# Side-chain swaps in a nanobody against a Priestia CAP domain-containing protein

The target was a CAP domain-containing protein from Priestia.

Target sequence: MKSRSSKSKRIANSVTEYQSKKSRISKVSNSADFSFPHQSFQEQVVALVNVERKRPDIAPLMINLNLSKVANLKAADMRDNNYFSHYSPQYGTPFEMLKNFGGSYQYAAENIAAGYITPQAAFEGWKNSPSHYASMLNANYKYTGIGYVLGLESNRYKAYWVQLFKG

Starting nanobody sequence: QVQLQESGGGLVQPGGSLRLSCAASGRLFSTNNVSWFRQAPGKEREFVAVARAGGGGTFYADSVQGRFTVSRDDAKNTVYLQMNSLKPEDTAVYYCAIEVLLSSWTARQYWGQGTQVTVSS

All structures and effects on binding were predicted by computer, and none was measured.

## Threonine 106 to glutamine

The first mutant changed the binder's threonine 106 to glutamine (numbering is sequential along each chain). Thr106, in the CDR3 loop, had rested against target Ala109. Predicted binding was stronger, and this mutant replaced the starting design as the baseline.

Gln106 lightly brushed target Phe95, Ala108, Ala109, Ser135, Asn138 and Tyr141. Its longer amide side chain may have suited this partly polar patch, although no firm contact explained the gain.

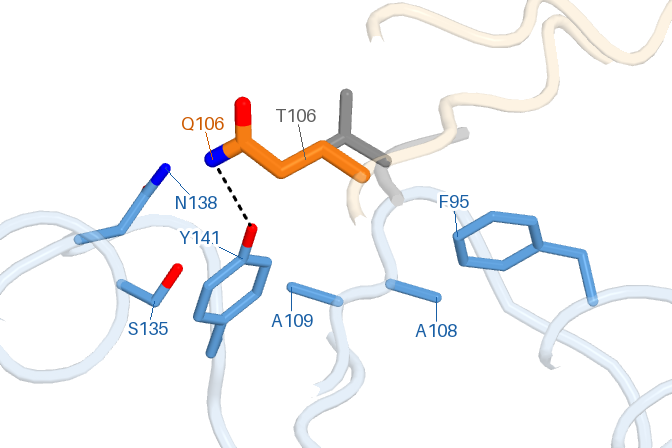
Threonine 106 to glutamine, with the old side chain in gray, the new one in orange, and target Phe95, Ala108, Ala109, Ser135, Asn138 and Tyr141 in blue. Only one of the repeated predictions is pictured each time, with dashes for its possible hydrogen bonds; some don't hold up in repeat predictions, and the text doesn't count them.

## Glutamine 109 to glutamate

Further along CDR3, Gln109 lay against target Tyr105 and shared a backbone hydrogen bond with target Gln106. Swapping glutamine 109 to glutamate made predicted affinity much lower, and the baseline was kept.

The mutant could not be placed reliably on the target. Since the two side chains are nearly the same shape, the negative charge or the loss of the amide's hydrogen-bond donor was the likely cause.

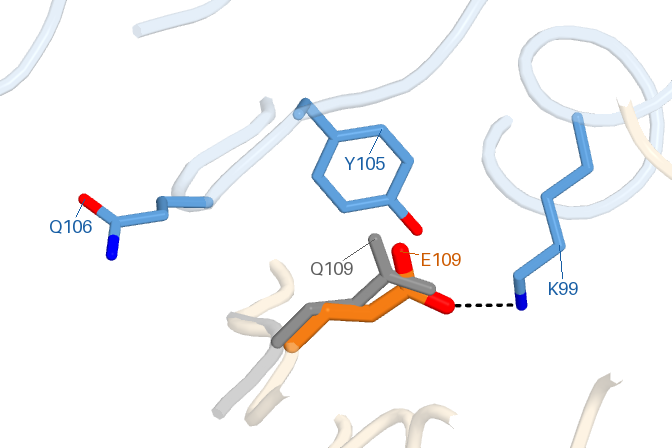
Glutamine 109 to glutamate, with target Lys99, Tyr105 and Gln106.

## Leucine 101 to tryptophan and tryptophan 105 to asparagine

Two CDR3 swaps came together: leucine 101 to tryptophan and tryptophan 105 to asparagine. Leu101 had touched target Phe95, while Trp105 had met target Asn13 and His86 and bonded backbone to backbone with target Glu110. The pair came out behind in the prediction and was dropped.

Trp101 reached target Thr93 as well as Phe95. Asn105 touched target Ser14 and His86, kept the backbone bond and also hydrogen-bonded through its side chain to the Glu110 backbone. Losing the ring at 105 or adding bulk at 101 may have outweighed these additions.

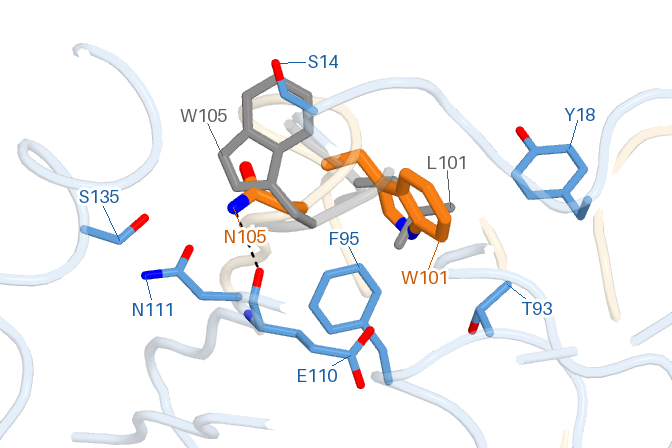
Leucine 101 to tryptophan and tryptophan 105 to asparagine, with target residues including Ser14, Thr93, Phe95 and Glu110.

## Serine 103 to glycine

This mutant changed serine 103 to glycine, removing a CDR3 side chain that only grazed target Phe95. It was expected to be a much weaker binder and was set aside.

Gly103 had no consistent partner, and the nanobody shifted on the target. Binder Trp105 gained contacts with target Thr93 and Pro94, and binder Glu99 with target Phe95. Serine may have helped hold a loop shape that the more flexible glycine let go.

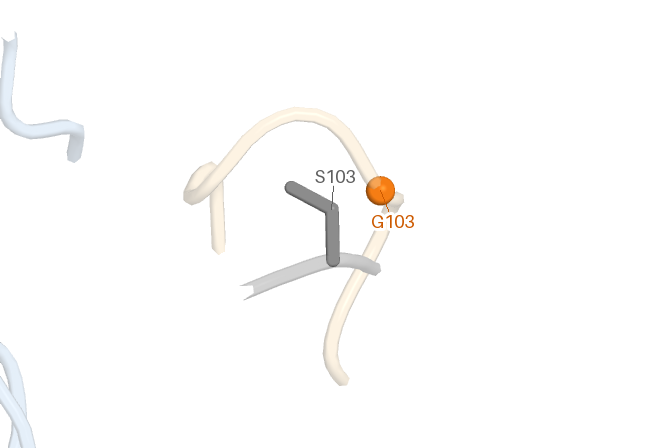
Serine 103 to glycine, with no target residue near enough to be drawn.

## Glutamine 109 to arginine

The next swap took the binder's glutamine 109 to arginine, at the position that leaned on target Tyr105 and paired with the backbone of target Gln106. Predicted affinity was higher, and Arg109 joined Gln106 in the baseline.

Arginine preserved those contacts, added a hydrogen bond to target Tyr105 and settled against target Gln106. Elsewhere, binder Phe59 met target Lys99, and binder Glu99 lay against target Tyr105. A long side chain tipped with hydrogen-bond donors probably suited this site, consistent with the poor showing of glutamate.

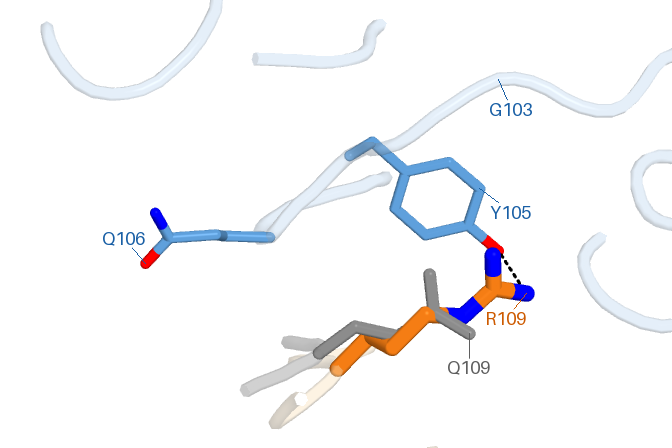
Glutamine 109 to arginine, with target Gly103, Tyr105 and Gln106.

## Arginine 52 to methionine

In CDR2, Arg52 formed a salt bridge with Glu96 on a target helix. Changing arginine 52 to methionine was predicted to impair binding severely, so arginine stayed.

No dependable binding arrangement emerged. Methionine offers much of arginine's length without its charge, which suggested that the salt bridge helped anchor the nanobody.

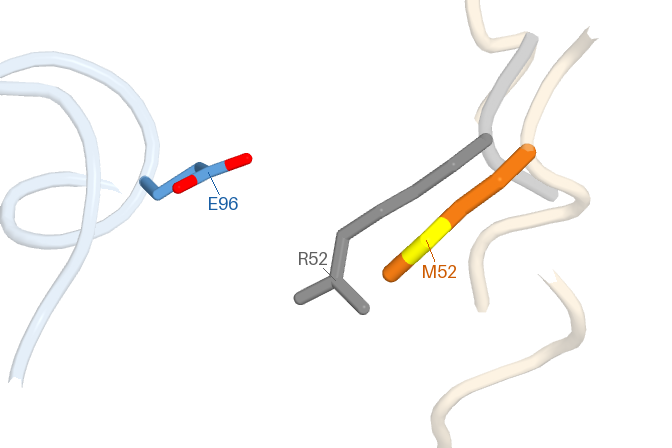
Arginine 52 to methionine, with target Glu96.

## Glutamine 106 to glycine

Swapping the binder's glutamine 106 to glycine removed the side chain that skimmed the patch around target Ala109, Asn138 and Tyr141. The mutant came out far behind in the prediction and was not adopted.

Its position on the target was too uncertain to assign contacts. Glutamine's light touches may have mattered collectively, or glycine may have loosened the backbone between binder residues 105 and 107, both hydrogen-bonded to the target strand.

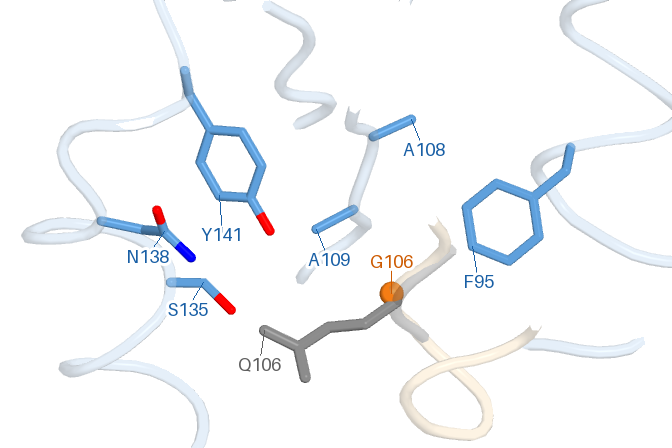
Glutamine 106 to glycine, with target Phe95, Ala108, Ala109, Ser135, Asn138 and Tyr141.

## Tryptophan 105 to phenylalanine

In the baseline, binder Trp105 touched target His86 and Ser131 and made its backbone bond to target Glu110. Changing tryptophan 105 to phenylalanine left predicted binding about the same, and tryptophan was retained.

Phe105 lost the Ser131 contact but kept the others. A smaller aromatic ring was apparently enough beside His86.

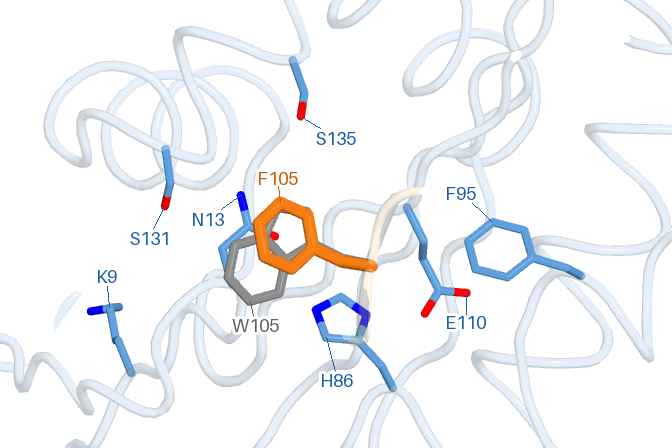
Tryptophan 105 to phenylalanine, with target residues including His86, Glu110 and Ser131.

## Alanine 107 to isoleucine and arginine 108 to serine

This CDR3 mutant combined alanine 107 to isoleucine with arginine 108 to serine. Ala107 had sat against target Phe95 and paired with the backbone of target Ala108, while Arg108 had lain along target Tyr107 and hydrogen-bonded to it. Predicted affinity was far lower, and neither swap was kept.

The complex could not be modelled with confidence. Branched isoleucine may have crowded Phe95, and serine may have been too short to reach Tyr107, but the two effects could not be separated.

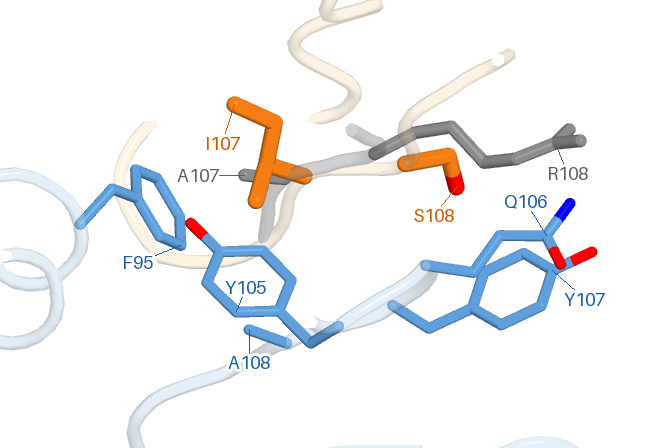
Alanine 107 to isoleucine and arginine 108 to serine, with target residues including Phe95, Tyr107 and Ala108.

## Phenylalanine 59 to tryptophan and tryptophan 105 to phenylalanine

Phenylalanine 59 to tryptophan, in CDR2, was paired with tryptophan 105 to phenylalanine. Phe59 had touched target Lys99, and Trp105 target His86, Ser131 and the Glu110 backbone. The mutant came out roughly level in the prediction, leaving the baseline unchanged.

Trp59 still met Lys99, and Phe105 again gave up only Ser131. Because the swap at 105 had been neutral alone, the larger ring at 59 seemed to add little.

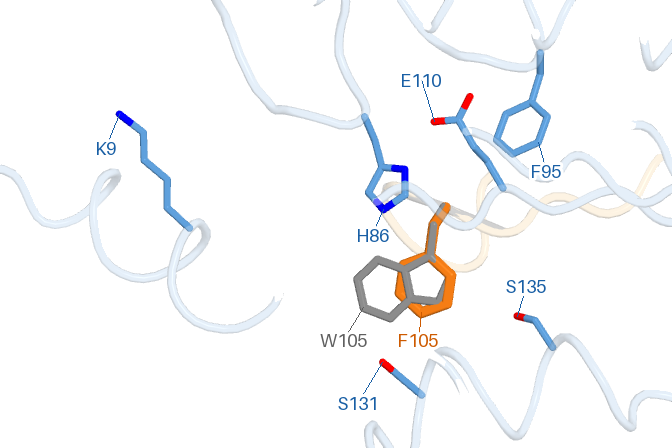
Tryptophan 105 to phenylalanine in the double mutant, with target residues including His86, Glu110 and Ser131.

## Serine 104 to tyrosine and arginine 108 to asparagine

Within CDR3, Ser104 touched target His86, and Arg108 both contacted and hydrogen-bonded to target Tyr107. With serine 104 to tyrosine and arginine 108 to asparagine, the nanobody was expected to be a weaker binder, and the baseline stood.

Tyr104 made only glancing contact with target His86, Pro94 and Phe95. Asn108 stayed against Tyr107 without the hydrogen bond. Binder Phe59 also lost target Lys99, and binder Trp105 lost target Ser131. Either the missing bond or an awkward fit for tyrosine could have been responsible.

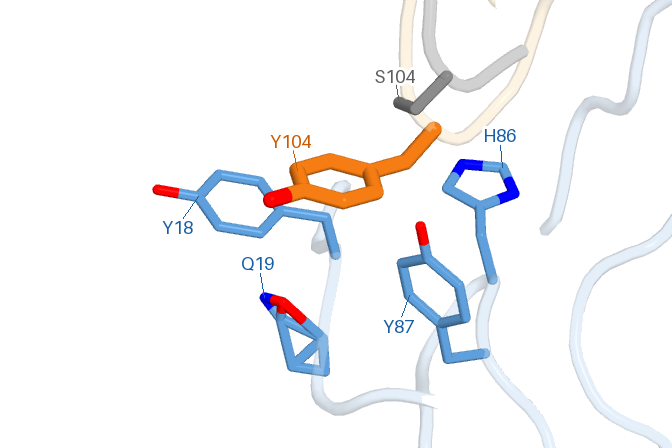
Serine 104 to tyrosine, with target Tyr18, Gln19, His86 and Tyr87.

## Tryptophan 105 to tyrosine

Another swap took the binder's tryptophan 105 to tyrosine, replacing the ring that lay against target His86 and Ser131. Predicted affinity was essentially unchanged, and the baseline kept tryptophan.

Like phenylalanine, tyrosine held on to His86 and the backbone bond with target Glu110 while losing Ser131. That contact therefore looked dispensable, and the hydroxyl brought no evident benefit.

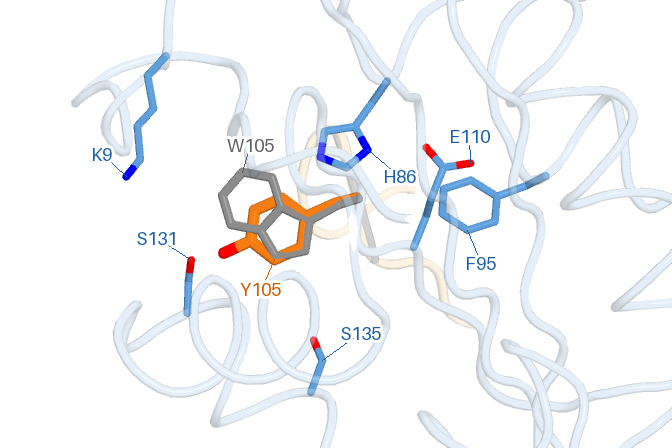
Tryptophan 105 to tyrosine, with target residues including His86, Glu110 and Ser131.

## Arginine 109 to isoleucine

Binder Arg109 lay against target Tyr105 and Gln106, hydrogen-bonding to the former and pairing with the backbone of the latter. After a swap of arginine 109 to isoleucine, predicted binding was much weaker, and arginine remained.

Ile109 still touched Tyr105 and kept the backbone bond, but lost arginine's other contacts. Binder Glu99 gained a salt bridge with target Lys99 and no longer leaned on Tyr105, while binder Phe59 parted from Lys99. A shorter, nonpolar side chain apparently could not replace arginine's reach and polar tip.

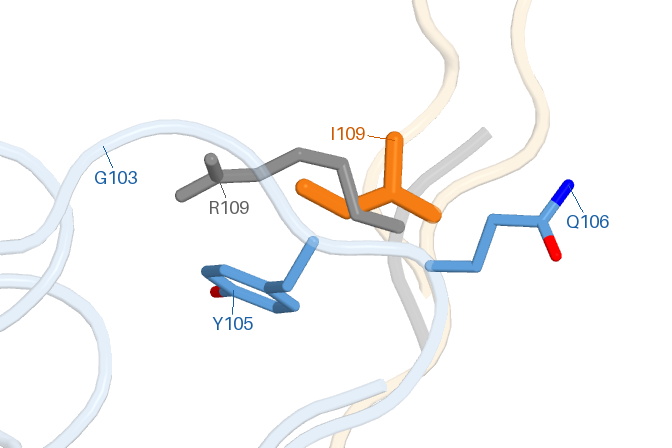
Arginine 109 to isoleucine, with target Gly103, Tyr105 and Gln106.

## Arginine 109 to leucine

Changing the binder's arginine 109 to leucine again replaced the side chain that engaged target Tyr105 and Gln106. This swap was predicted to impair binding and was not carried forward.

Leu109 made the same contacts as isoleucine. Binder Phe59 moved from target Lys99 to Asn100, framework Phe37 met target Lys99 and Ser104, and binder Glu99 stopped leaning on Tyr105. The lost hydrogen bond probably mattered again. Leucine's smaller penalty may have reflected its branching farther from the backbone.

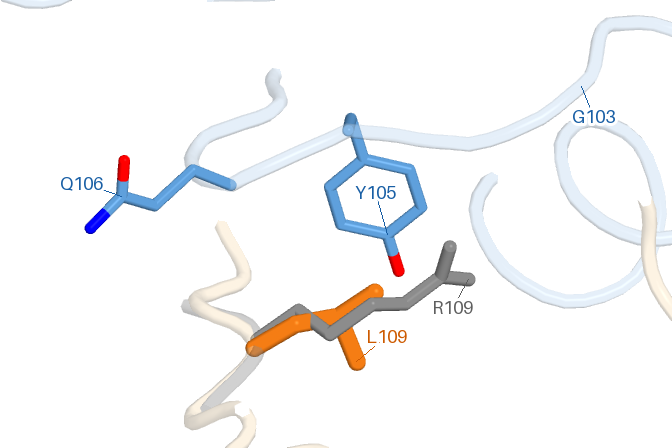
Arginine 109 to leucine, with target Gly103, Tyr105 and Gln106.

## Phenylalanine 59 to isoleucine and serine 104 to glutamate

This mutant joined phenylalanine 59 to isoleucine in CDR2 with serine 104 to glutamate in CDR3. The old residues had touched target Lys99 and His86, respectively. It came out ahead in the prediction, and both swaps entered the baseline.

Each new residue kept its predecessor's partner, so these contacts did not explain the gain. Glutamate may have complemented the histidine, or isoleucine may have fitted the lysine's hydrocarbon stem better, but neither swap was tested alone.

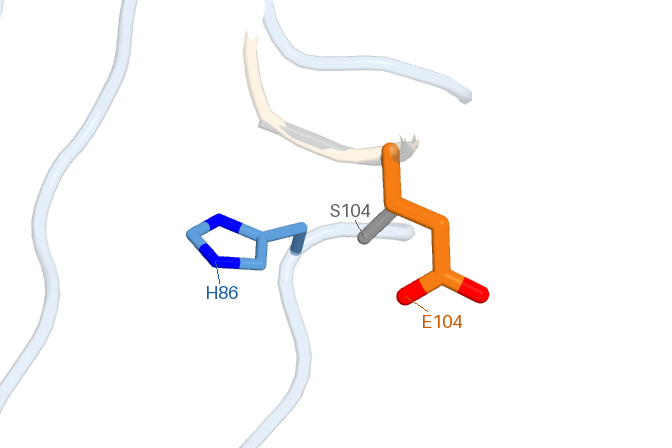
Serine 104 to glutamate, with target His86.

## Arginine 52 to serine

Swapping the binder's arginine 52 to serine put a short polar group in place of the salt-bridge partner of target Glu96. The mutant was expected to be a far weaker binder and was discarded.

Ser52 found no lasting contact, and a baseline hydrogen bond between binder Gln106 and target Tyr141 also disappeared. Together with the methionine result, this pointed to a need for positive charge within reach of Glu96.

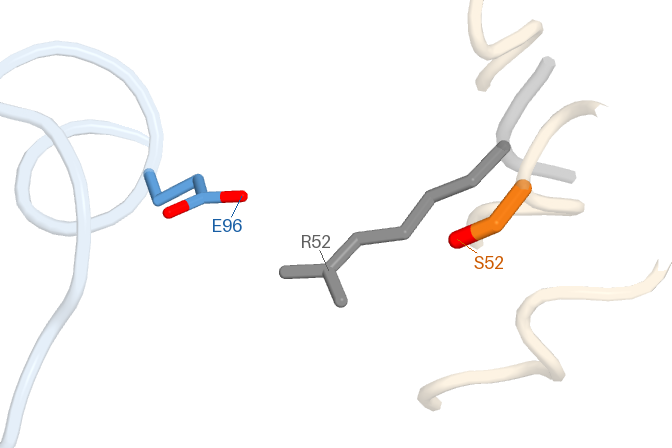
Arginine 52 to serine, with target Glu96.

## The combined swaps and what the predictions favored

The best design carried phenylalanine 59 to isoleucine, serine 104 to glutamate, threonine 106 to glutamine and glutamine 109 to arginine. Its predicted binding was much stronger than that of the starting nanobody, with moderate confidence in the modelled interface.

Final nanobody sequence: QVQLQESGGGLVQPGGSLRLSCAASGRLFSTNNVSWFRQAPGKEREFVAVARAGGGGTIYADSVQGRFTVSRDDAKNTVYLQMNSLKPEDTAVYYCAIEVLLSEWQARRYWGQGTQVTVSS

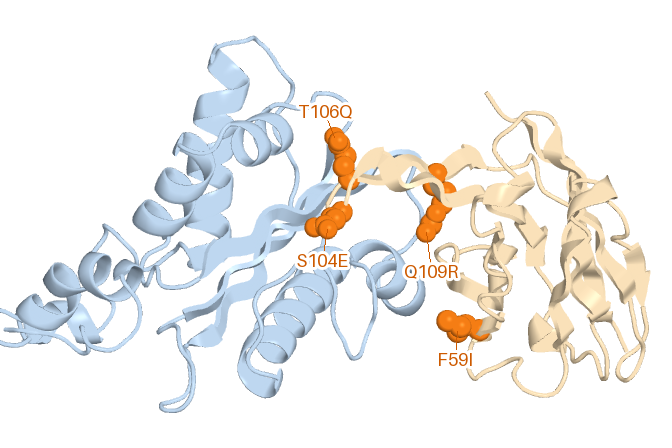
The whole final complex, with the target in pale blue, the binder in pale orange and the side chains that differ from the start as orange spheres.

The predictions favored a CDR3 running along the target strand, with binder residues 105, 107 and 109 bonded backbone to backbone with target Glu110, Ala108 and Gln106. Around it, binder Glu99, Leu101 and Ala107 covered target Phe95. Framework Arg45, Phe47 and Trp111, never varied, added contacts around target Lys99, Ser104 and Tyr105.

The clearest preferences in the binder were for arginine at 52, opposite target Glu96, and at 109, beside target Tyr105. Glutamine did best of the residues tried at 106, where it ultimately hydrogen-bonded to target Tyr141. Tryptophan, phenylalanine and tyrosine served about equally at 105, against target His86. Support for binder Ile59 and Glu104, and for keeping Leu101, a small Ala107 and a long Arg108, came only from paired swaps.

The predictions argued against uncharged residues at binder position 52, acidic or aliphatic ones at 109, and glycine at 103 or 106, where even side chains with little target contact appeared to matter.